# Antibody contacts with a UmuC domain-containing protein

Target, a UmuC domain-containing protein from Gammaproteobacteria: MNAFFCSIEQMDHPEWQGKPVGVTNGATGTCIITCSYEARAWGVCTGMRVNRAREICPGFTQIASRPERYAEVSANIMDALLAITPDLEVFSVDEAFLARIIHKKGRTSFNQLI

Starting antibody Fv, numbered sequentially along each chain: VH: EVQLVQSGRGLVRPGGSLRLSCAASGFTFSKYAMSWVRQGPGMGLEWVSTISDNSYFIYYVDSVKGRFTISRDNSKDTLFLHMTSLRAEDTAVYYCAKLKEFFYFQYYIDSWGQGTLVTVSS VL: DIVMTQSPSTLSASVGDRVTITCRASQSIHSYLAWYQQKPGKAPKLLMYKASNLHTGVPSRFSGSGSGTEFTLTISSLQTDDFATYYCQKMLGYSLTFGPGTKVEIK

Modelled complex:
């Protein structure tokens, strides 16, 4: 899971855009599932404990994962892609591509993803 | 051939603990999310828990949160369910389930274990 | 939380009948629905995924349709092997919520 979860959280919460954030398995989870590019610049990575991330990354924010929201966004993206190209094969869409779609949608509409 | 072979203890008193195991073969275990699904006597199927391929995503049905712990050992191709504070309503056949992902976060079960009966009674 | 329901809960039918089972979701799940068959004393087995895709080895008399909140499983000509309980399952997300089941009995 590249940046997909963090992209969704930053889309839904503009105050976290450009900020070092990490998604955990719930509000009290201690293991970082994925983190924003801003957090990665400080050395935060998947599998790191939240306490360690707070030590090395000023302003690091823990976000509880919302798997139902991520599934909803994934389904909406697939529906939109299939509406444009009905013969789209599922394996040709990766998480980095989805994160870029979400990032672009949060700033501007972008037809070349279509 | 995909096989999910379950083991574990089947009889426990209320408040007790039990650990179920599920040995996987015939596929690359570490690439697949796994679930436990249970079925009470005369009842329908109830999803219990899911664990992702790398164990970073772990989810439970509300009725078992804080009491059950799903885990996996990818070096031994084995799925576990550690159950504590067991109640009479936890009496069920517990199935190990191999998840298939259609598209990101869309899961179905393509293979099931044979089931393990867990009886919680005084 | 998305609640799954099924109708009817029990259905009596004869060999050769066309049988239709309905599954409803409390919110849209797009087309992300799976169907399972379970016989007494046995583990369930996968019939269909993503509403209408037939799993490998499942007879073509099984078909599925629907999207959004309403889905159907149809058996075009019921066979003796088809007397079982059928479950739908929400594929959307890590919580694999099941419908309560539809039991198909011999009339």
């Amino acid at each position: 899971m590249n940046a997909f979860f963090c992209s969704i959280e930053q889309m839904d919460h503009p105050e976290w855009q450009g900020k070092p954030v990490g998604v955990t398995n719930g509000a009290t989870g201690t293991c970082i599932i994925t983190c924003s590019y801003e957090a990665r610049a400080w050395g935060v990575c998947t599998g790191m404990r939240v306490n360690r991330a707070r030590e090395i990354c000023p302003g690091f924010t823990q976000i509880a994962s919302r798997p139902e929201r991520y599934a909803e966004v994934s389904a909406n993206i697939m529906d939109a892609l299939l509406a444009i190209t009905p013969d789209l094969e599922v394996f040709s869409v990766d998480e980095a591509f989805l994160a870029r779609i979400i990032h672009k949608k949060g700033r501007t509409s972008f037809n070349q993803l279509i | 051939e995909v096989q999910l072979v379950q083991s574990g203890r089947g009889l426990v008193r209320p408040g007790g603990s039990l650990r179920l195991s599920c040995a996987a073969s015939g596929f690359t275990f570490s690439k697949y999310a796994m679930s436990w699904v249970r079925q009470g006597p005369g009842m329908g199927l109830e999803w219990v828990s899911t664990i992702s391929d790398n164990s970073y995503f772990i989810y439970y049905v509300d009725s078992v949160k804080g009491r059950f712990t799903i885990s996996r050992d990818n070096s031994k191709d084995t799925l576990f369910l550690h159950m504590t504070s067991l109640r009479a309503e936890d009496t069920a056949v517990y199935y190990c389930a191999k998840l298939k992902e259609f598209f990101y976060f869309q899961y179905y079960i393509d293979s099931w274990g044979q089931g393990t009966l867990v009886t919680v009674s005084s | 939380d998305i609640v799954m329901t099924q109708s009817p809960s029990t259905l009596s039918a004869s060999v050769g009948d066309r049988v239709t089972i309905t599954c409803r979701a409390s919110q849209s799940i797009h087309s992300y629905l799976a169907w399972y068959q379970q016989k007494p004393g046995k583990a369930p087995k996968l019939l269909m995924y993503k509403a209408s895709n037939l799993h490998t080895g499942v007879p073509s008399r099984f078909s599925g349709s629907g999207s959004g909140t309403e889905f159907t499983l149809t058996i075009s000509s019921l066979q003796t092997d088809d007397f079982a309980t059928y479950y739908c399952q929400k594929m959307l997300g890590y919580s694999l919520t099941f419908g309560p089941g539809t039991k198909v009995e011999i009339k």

All structures and outcomes here were predicted computationally, and none was tested by experiment.

## The heavy and light chain loops

The first design combined heavy chain changes H:Y59E and H:F105R with light chain change L:H30W, and was predicted to diminish binding severely. It yielded no reliable model of the complex. Originally, H:Tyr59 met target Ser65 and Pro67 (unprefixed residues are the target's), L:His30 hydrogen-bonded to Asn76 and Asp79, and H:Phe105 lay against Met1, Phe4, Phe5, Tyr70 and Ala71. Arginine probably suited that nonpolar patch poorly, although any of the changes could have been responsible.

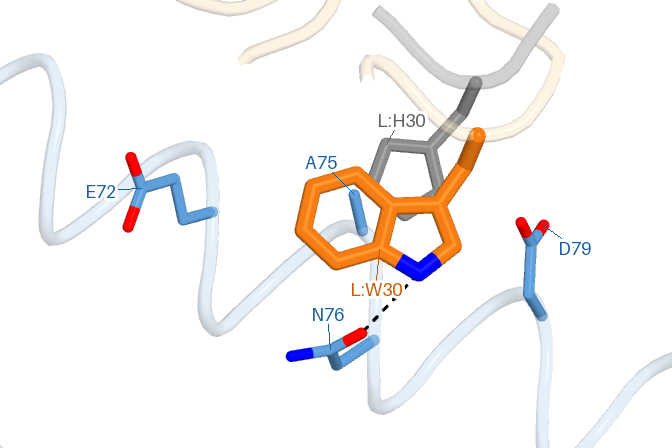
L:H30W near target Glu72, Ala75, Asn76 and Asp79, with the old side chain gray, the new one orange and target residues blue. Only one of the repeated predictions is pictured each time, with dashes for its possible hydrogen bonds; some don't hold up in repeat predictions, and the text doesn't count them.

Together, H:Y56F, L:S31G and L:S95T were predicted to be neutral. H:Phe56 kept the tyrosine's contacts with Cys31, Ile33 and Thr46, suggesting that the hydroxyl was dispensable, and added a backbone hydrogen bond to Asn25. L:Thr95 preserved serine's hydrogen bond to Glu68, while neither residue at L:31 steadily touched the target. The starting sequence remained the parent.

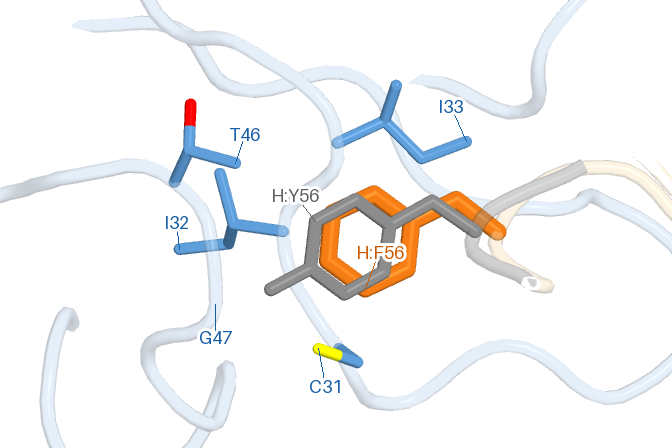
H:Y56F beside target Cys31, Ile33 and Thr46.

The combination of H:Y104K, L:Y32L and L:Y94G was predicted to stabilize the complex, and became the parent sequence. In CDR-H3, H:Tyr104 had hydrogen-bonded to the backbone of Val93 and Glu95. Lysine gave up those bonds but formed a salt bridge with Glu95, retaining the Leu98 contact and the backbone bond to Ser74. L:Leu32 met Met78 where tyrosine had met Ala75, and L:Gly94 lost a faint Pro67 contact. Charge pairing was a plausible source of the gain, but it was not isolated.

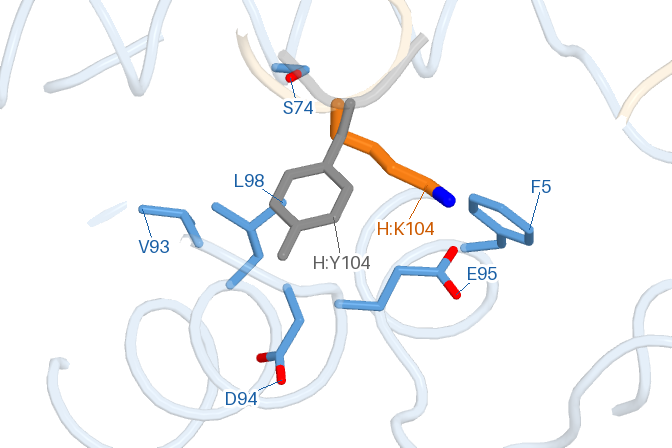
H:Y104K among target Ser74, Val93, Glu95 and Leu98.

## The light chain along the target helix

L:G93M was predicted to be deleterious. Glycine had only grazed Ala71, whereas methionine reached Pro67, Glu68 and Ala71. Meanwhile, H:Tyr59 lost Pro67, and H:Gln106 and L:Lys50 lost Met78. The added bulk may have won local contacts at the expense of the fit elsewhere.

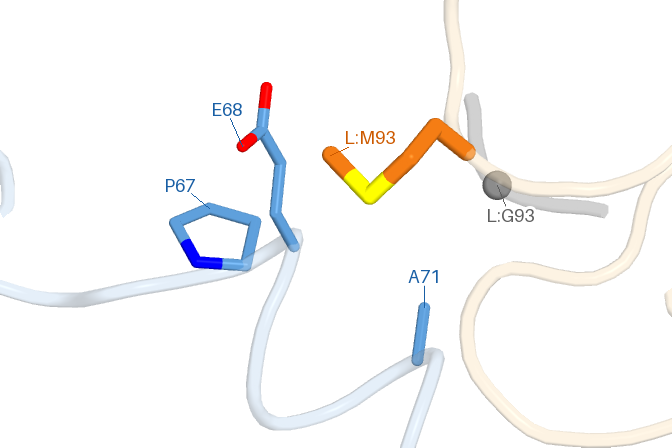
L:G93M facing target Pro67, Glu68 and Ala71.

With L:S95P, predicted binding diminished sharply. Serine had no stable contact in this parent. Proline touched Glu68, but L:His30 lost its hydrogen bond to Glu72. Proline restricts the backbone and might have altered how this CDR-L3 sat, though the contacts hardly explained so large a loss.

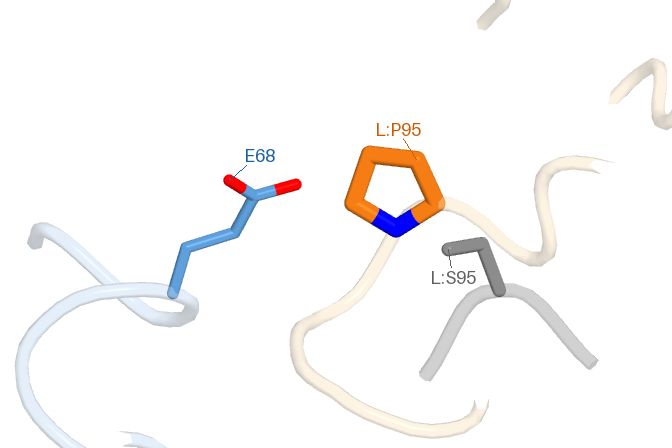
L:S95P next to target Glu68.

L:H30T was predicted to destabilize the complex greatly. Histidine in CDR-L1 had hydrogen-bonded to Glu72 and Asp79, while threonine kept only the Ala75 contact. The binder shifted, and H:Phe102 and H:Phe103 both left Met78. Threonine was probably too short to reach the acidic side chains that helped position the antibody.

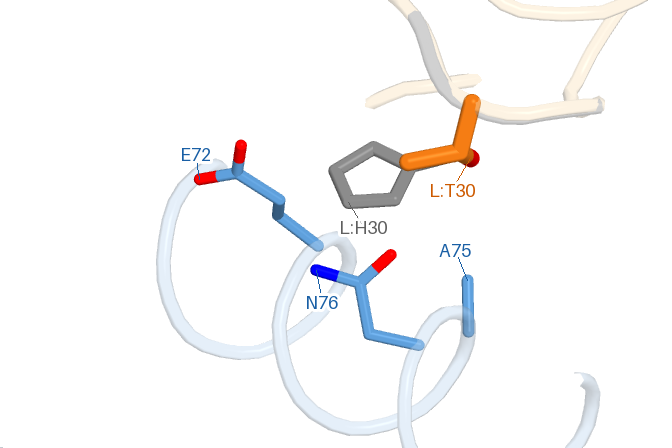
L:H30T near target Glu72, Ala75 and Asn76, with the old binder superimposed on the new pose.

The change L:L92I was neutral in the prediction. Both isomers rested against Ala71, so this small nonpolar contact seemed to tolerate either branching pattern. H:Tyr56 lost Thr46, and the parent sequence was kept.

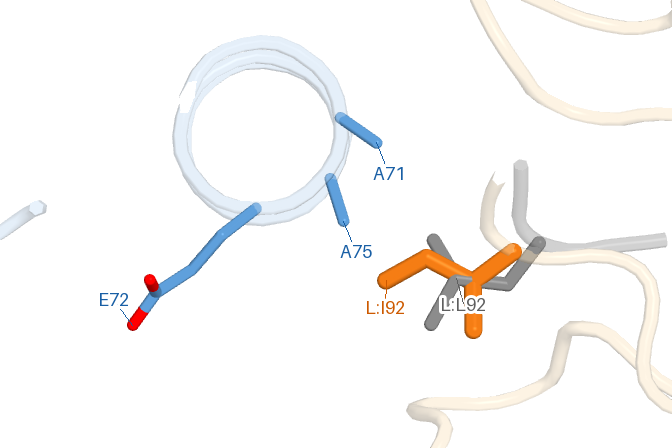
L:L92I beside target Ala71, Glu72 and Ala75.

## CDR-H3 and the flanking loops

A design carrying H:F57L, H:K104L and L:G93F was predicted to diminish binding. H:Phe57 had covered Phe5, Ile33 and Pro67, but leucine only brushed the first two. H:Leu104 touched Phe4 and Leu98 and kept the backbone bond to Ser74, yet could not pair with Glu95. L:Phe93 spread over Pro67, Glu68 and Ala71, as methionine had. The lost aromatic surface, lost charge and added bulk were all possible causes.

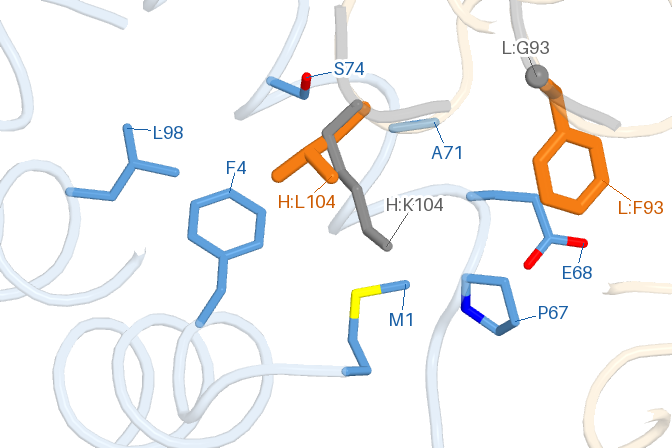
H:K104L and L:G93F with target Phe4, Pro67, Glu68, Ala71, Ser74 and Leu98.

H:F105M, L:G93M and L:S95P together were predicted to boost binding, and all were carried forward. H:Met105 retained phenylalanine's contacts with Phe5, Tyr70 and Ala71 and added Pro67. L:Met93 now only skimmed Pro67, Glu68 and Ala71, and L:Pro95 made no lasting contact. In CDR-H2, H:Tyr56 exchanged Ile33 for Cys31 and Gly47. Both light chain changes had been deleterious alone, so their effects depended on context. Flexible methionine at H:105 may have helped accommodate them, but it was never tested by itself.

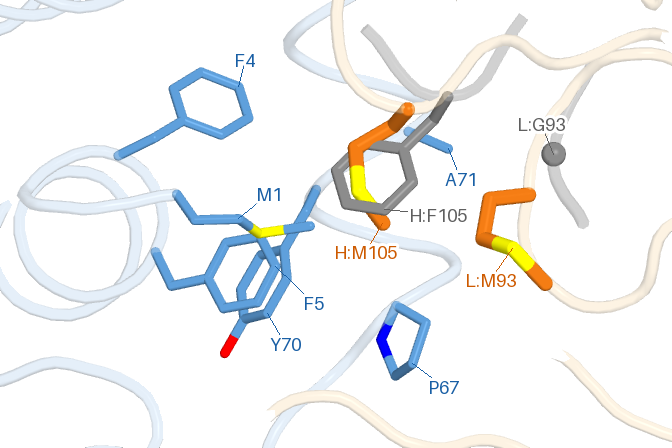
H:F105M and L:G93M near target Phe5, Pro67, Tyr70 and Ala71.

Predicted binding was essentially unchanged by H:F102I, H:M105L and L:L92M, which were not retained. H:Ile102 kept Phe91 but lost Met78, H:Leu105 kept Phe5, Tyr70 and Ala71 but lost Pro67, and L:Met92 still touched Ala71. These positions appeared to accept some exchange among hydrophobic side chains.

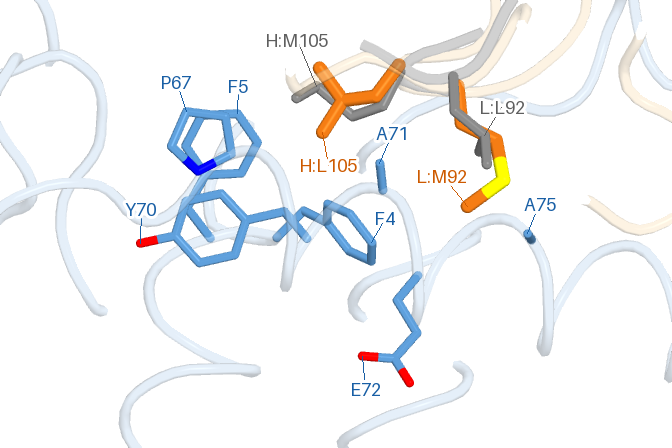
H:M105L and L:L92M around target Phe5, Tyr70, Ala71 and Ala75.

H:Y56R, H:Y59F and H:F103P were predicted to be strongly deleterious as a set. The binder could no longer be placed with confidence. H:Tyr56 had lain against Cys31, Thr46 and Gly47, and H:Tyr59 had made a hydrogen bond to Glu68 that phenylalanine cannot form. H:Phe103 had nestled among Ser74, Ile77, Met78, Val90, Val93 and Leu98. Proline could scarcely fill that largely hydrophobic pocket, making it a likely but unproven cause.

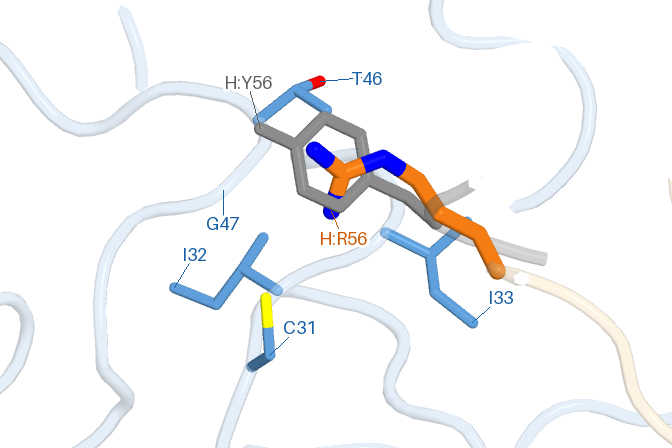
H:Y56R by target Cys31, Thr46 and Gly47.

For H:Y59K, H:F102S and L:G94D, the prediction was a marked destabilization of the complex. H:Lys59 kept Pro67 and replaced the hydrogen bond to Glu68 with a salt bridge. However, H:Ser102 lost phenylalanine's contacts with Met78 and Phe91, and L:Asp94 pressed against Ala71 and Glu68, which glycine had only grazed. Lost hydrophobic contact and repulsion between the acids may have outweighed the new charge pair.

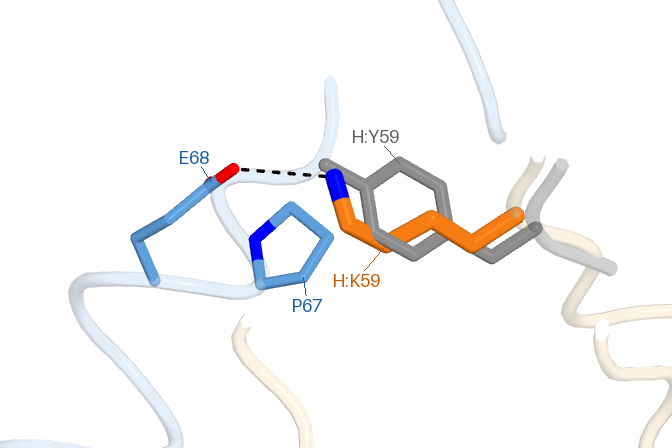
H:Y59K beside target Pro67 and Glu68.

H:Q106L alone was predicted to be beneficial, and entered the parent sequence. Glutamine had made only glancing contact with Ser74, Ala75 and Met78, whereas leucine settled against Ala71, Ser74 and Ala75. L:His30 also gained Asn76 and L:Leu32 gained Ala75, although H:Tyr59 lost its bond to Glu68. Small side chains leave this helix face open, which probably made a nonpolar partner a better fit than an amide.

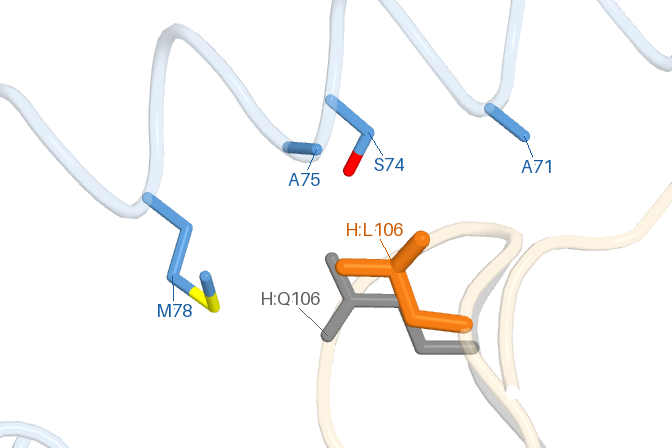
H:Q106L against target Ala71, Ser74, Ala75 and Met78.

Introducing H:F57D, H:I58P and H:Y107N was predicted to diminish binding drastically. No dependable binding geometry emerged. Aspartate put a charge where H:Phe57 had met nonpolar Phe5, Ile33 and Pro67. Proline lacks an amide hydrogen and may have disrupted the backbone bond from H:Ile58 to Asn25. H:Tyr107 had no consistent target contact, though it could have supported its own loop.

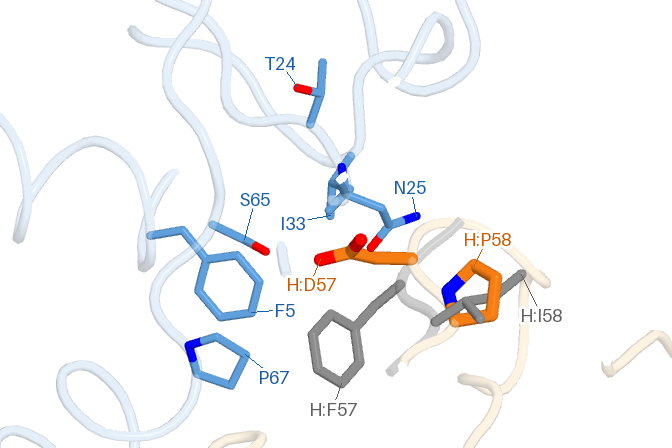
H:F57D and H:I58P near target Phe5, Asn25, Ile33 and Pro67, with the variant superimposed on the earlier design's pose.

The changes H:L106S, L:N53G and L:G94H were predicted to destabilize the complex. H:Ser106 lost leucine's hold on Ala71, Ser74 and Ala75. L:Gly53 gave up a faint contact with Glu89, and L:His94 lost those with Pro67 and Glu68. CDR-H2 also detached from Pro67 and lost a bond to Asn25. The result fitted a preference for nonpolar bulk at H:106 without isolating it.

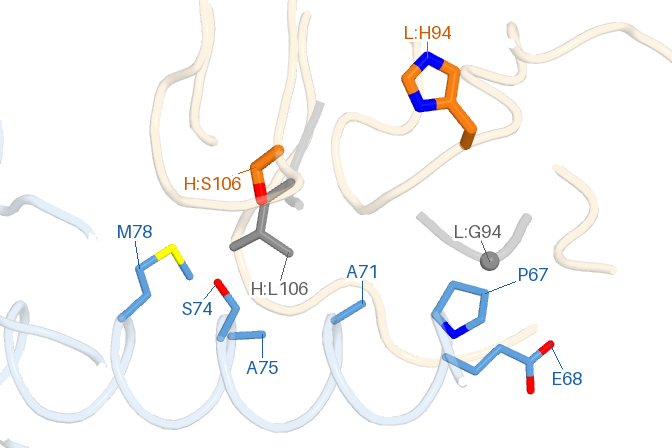
H:L106S and L:G94H along target Pro67, Glu68, Ala71, Ser74 and Ala75.

## The whole interface

The best design carried H:Y104K, H:F105M, H:Q106L, L:Y32L, L:G93M, L:Y94G and L:S95P. It was predicted to bind far better than the starting antibody, with a confidently modelled interface.

Its sequence: VH: EVQLVQSGRGLVRPGGSLRLSCAASGFTFSKYAMSWVRQGPGMGLEWVSTISDNSYFIYYVDSVKGRFTISRDNSKDTLFLHMTSLRAEDTAVYYCAKLKEFFKMLYYIDSWGQGTLVTVSS VL: DIVMTQSPSTLSASVGDRVTITCRASQSIHSLLAWYQQKPGKAPKLLMYKASNLHTGVPSRFSGSGSGTEFTLTISSLQTDDFATYYCQKMLMGPLTFGPGTKVEIK

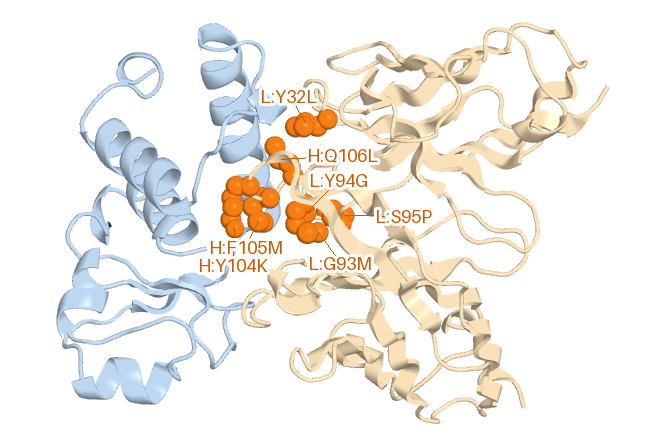
The final complex, with the target pale blue, the binder pale orange and side chains that differ from the start as orange spheres.

The predictions favored a hydrophobic CDR-H3 along the target helix: phenylalanine at H:103 near Ile77, Met78 and Leu98, methionine or leucine at H:105 near Phe5 and Tyr70, and leucine at H:106 over Ala71 and Ala75. The favored designs also had lysine at H:104 paired with Glu95, histidine at L:30 reaching Asp79, and nonpolar residues at H:102, L:32 and L:92. In CDR-H2, they kept aromatic rings at H:56, H:57 and H:59 and backbone bonds to Asn25.

The predictions argued against shortening L:30 to threonine and against introducing L:Met93 or L:Pro95 alone. Less certainly, because these came in combination, they disfavored charges at H:57 or H:105, serine at H:102 or H:106, proline at H:58 or H:103, and acidic side chains near Glu68.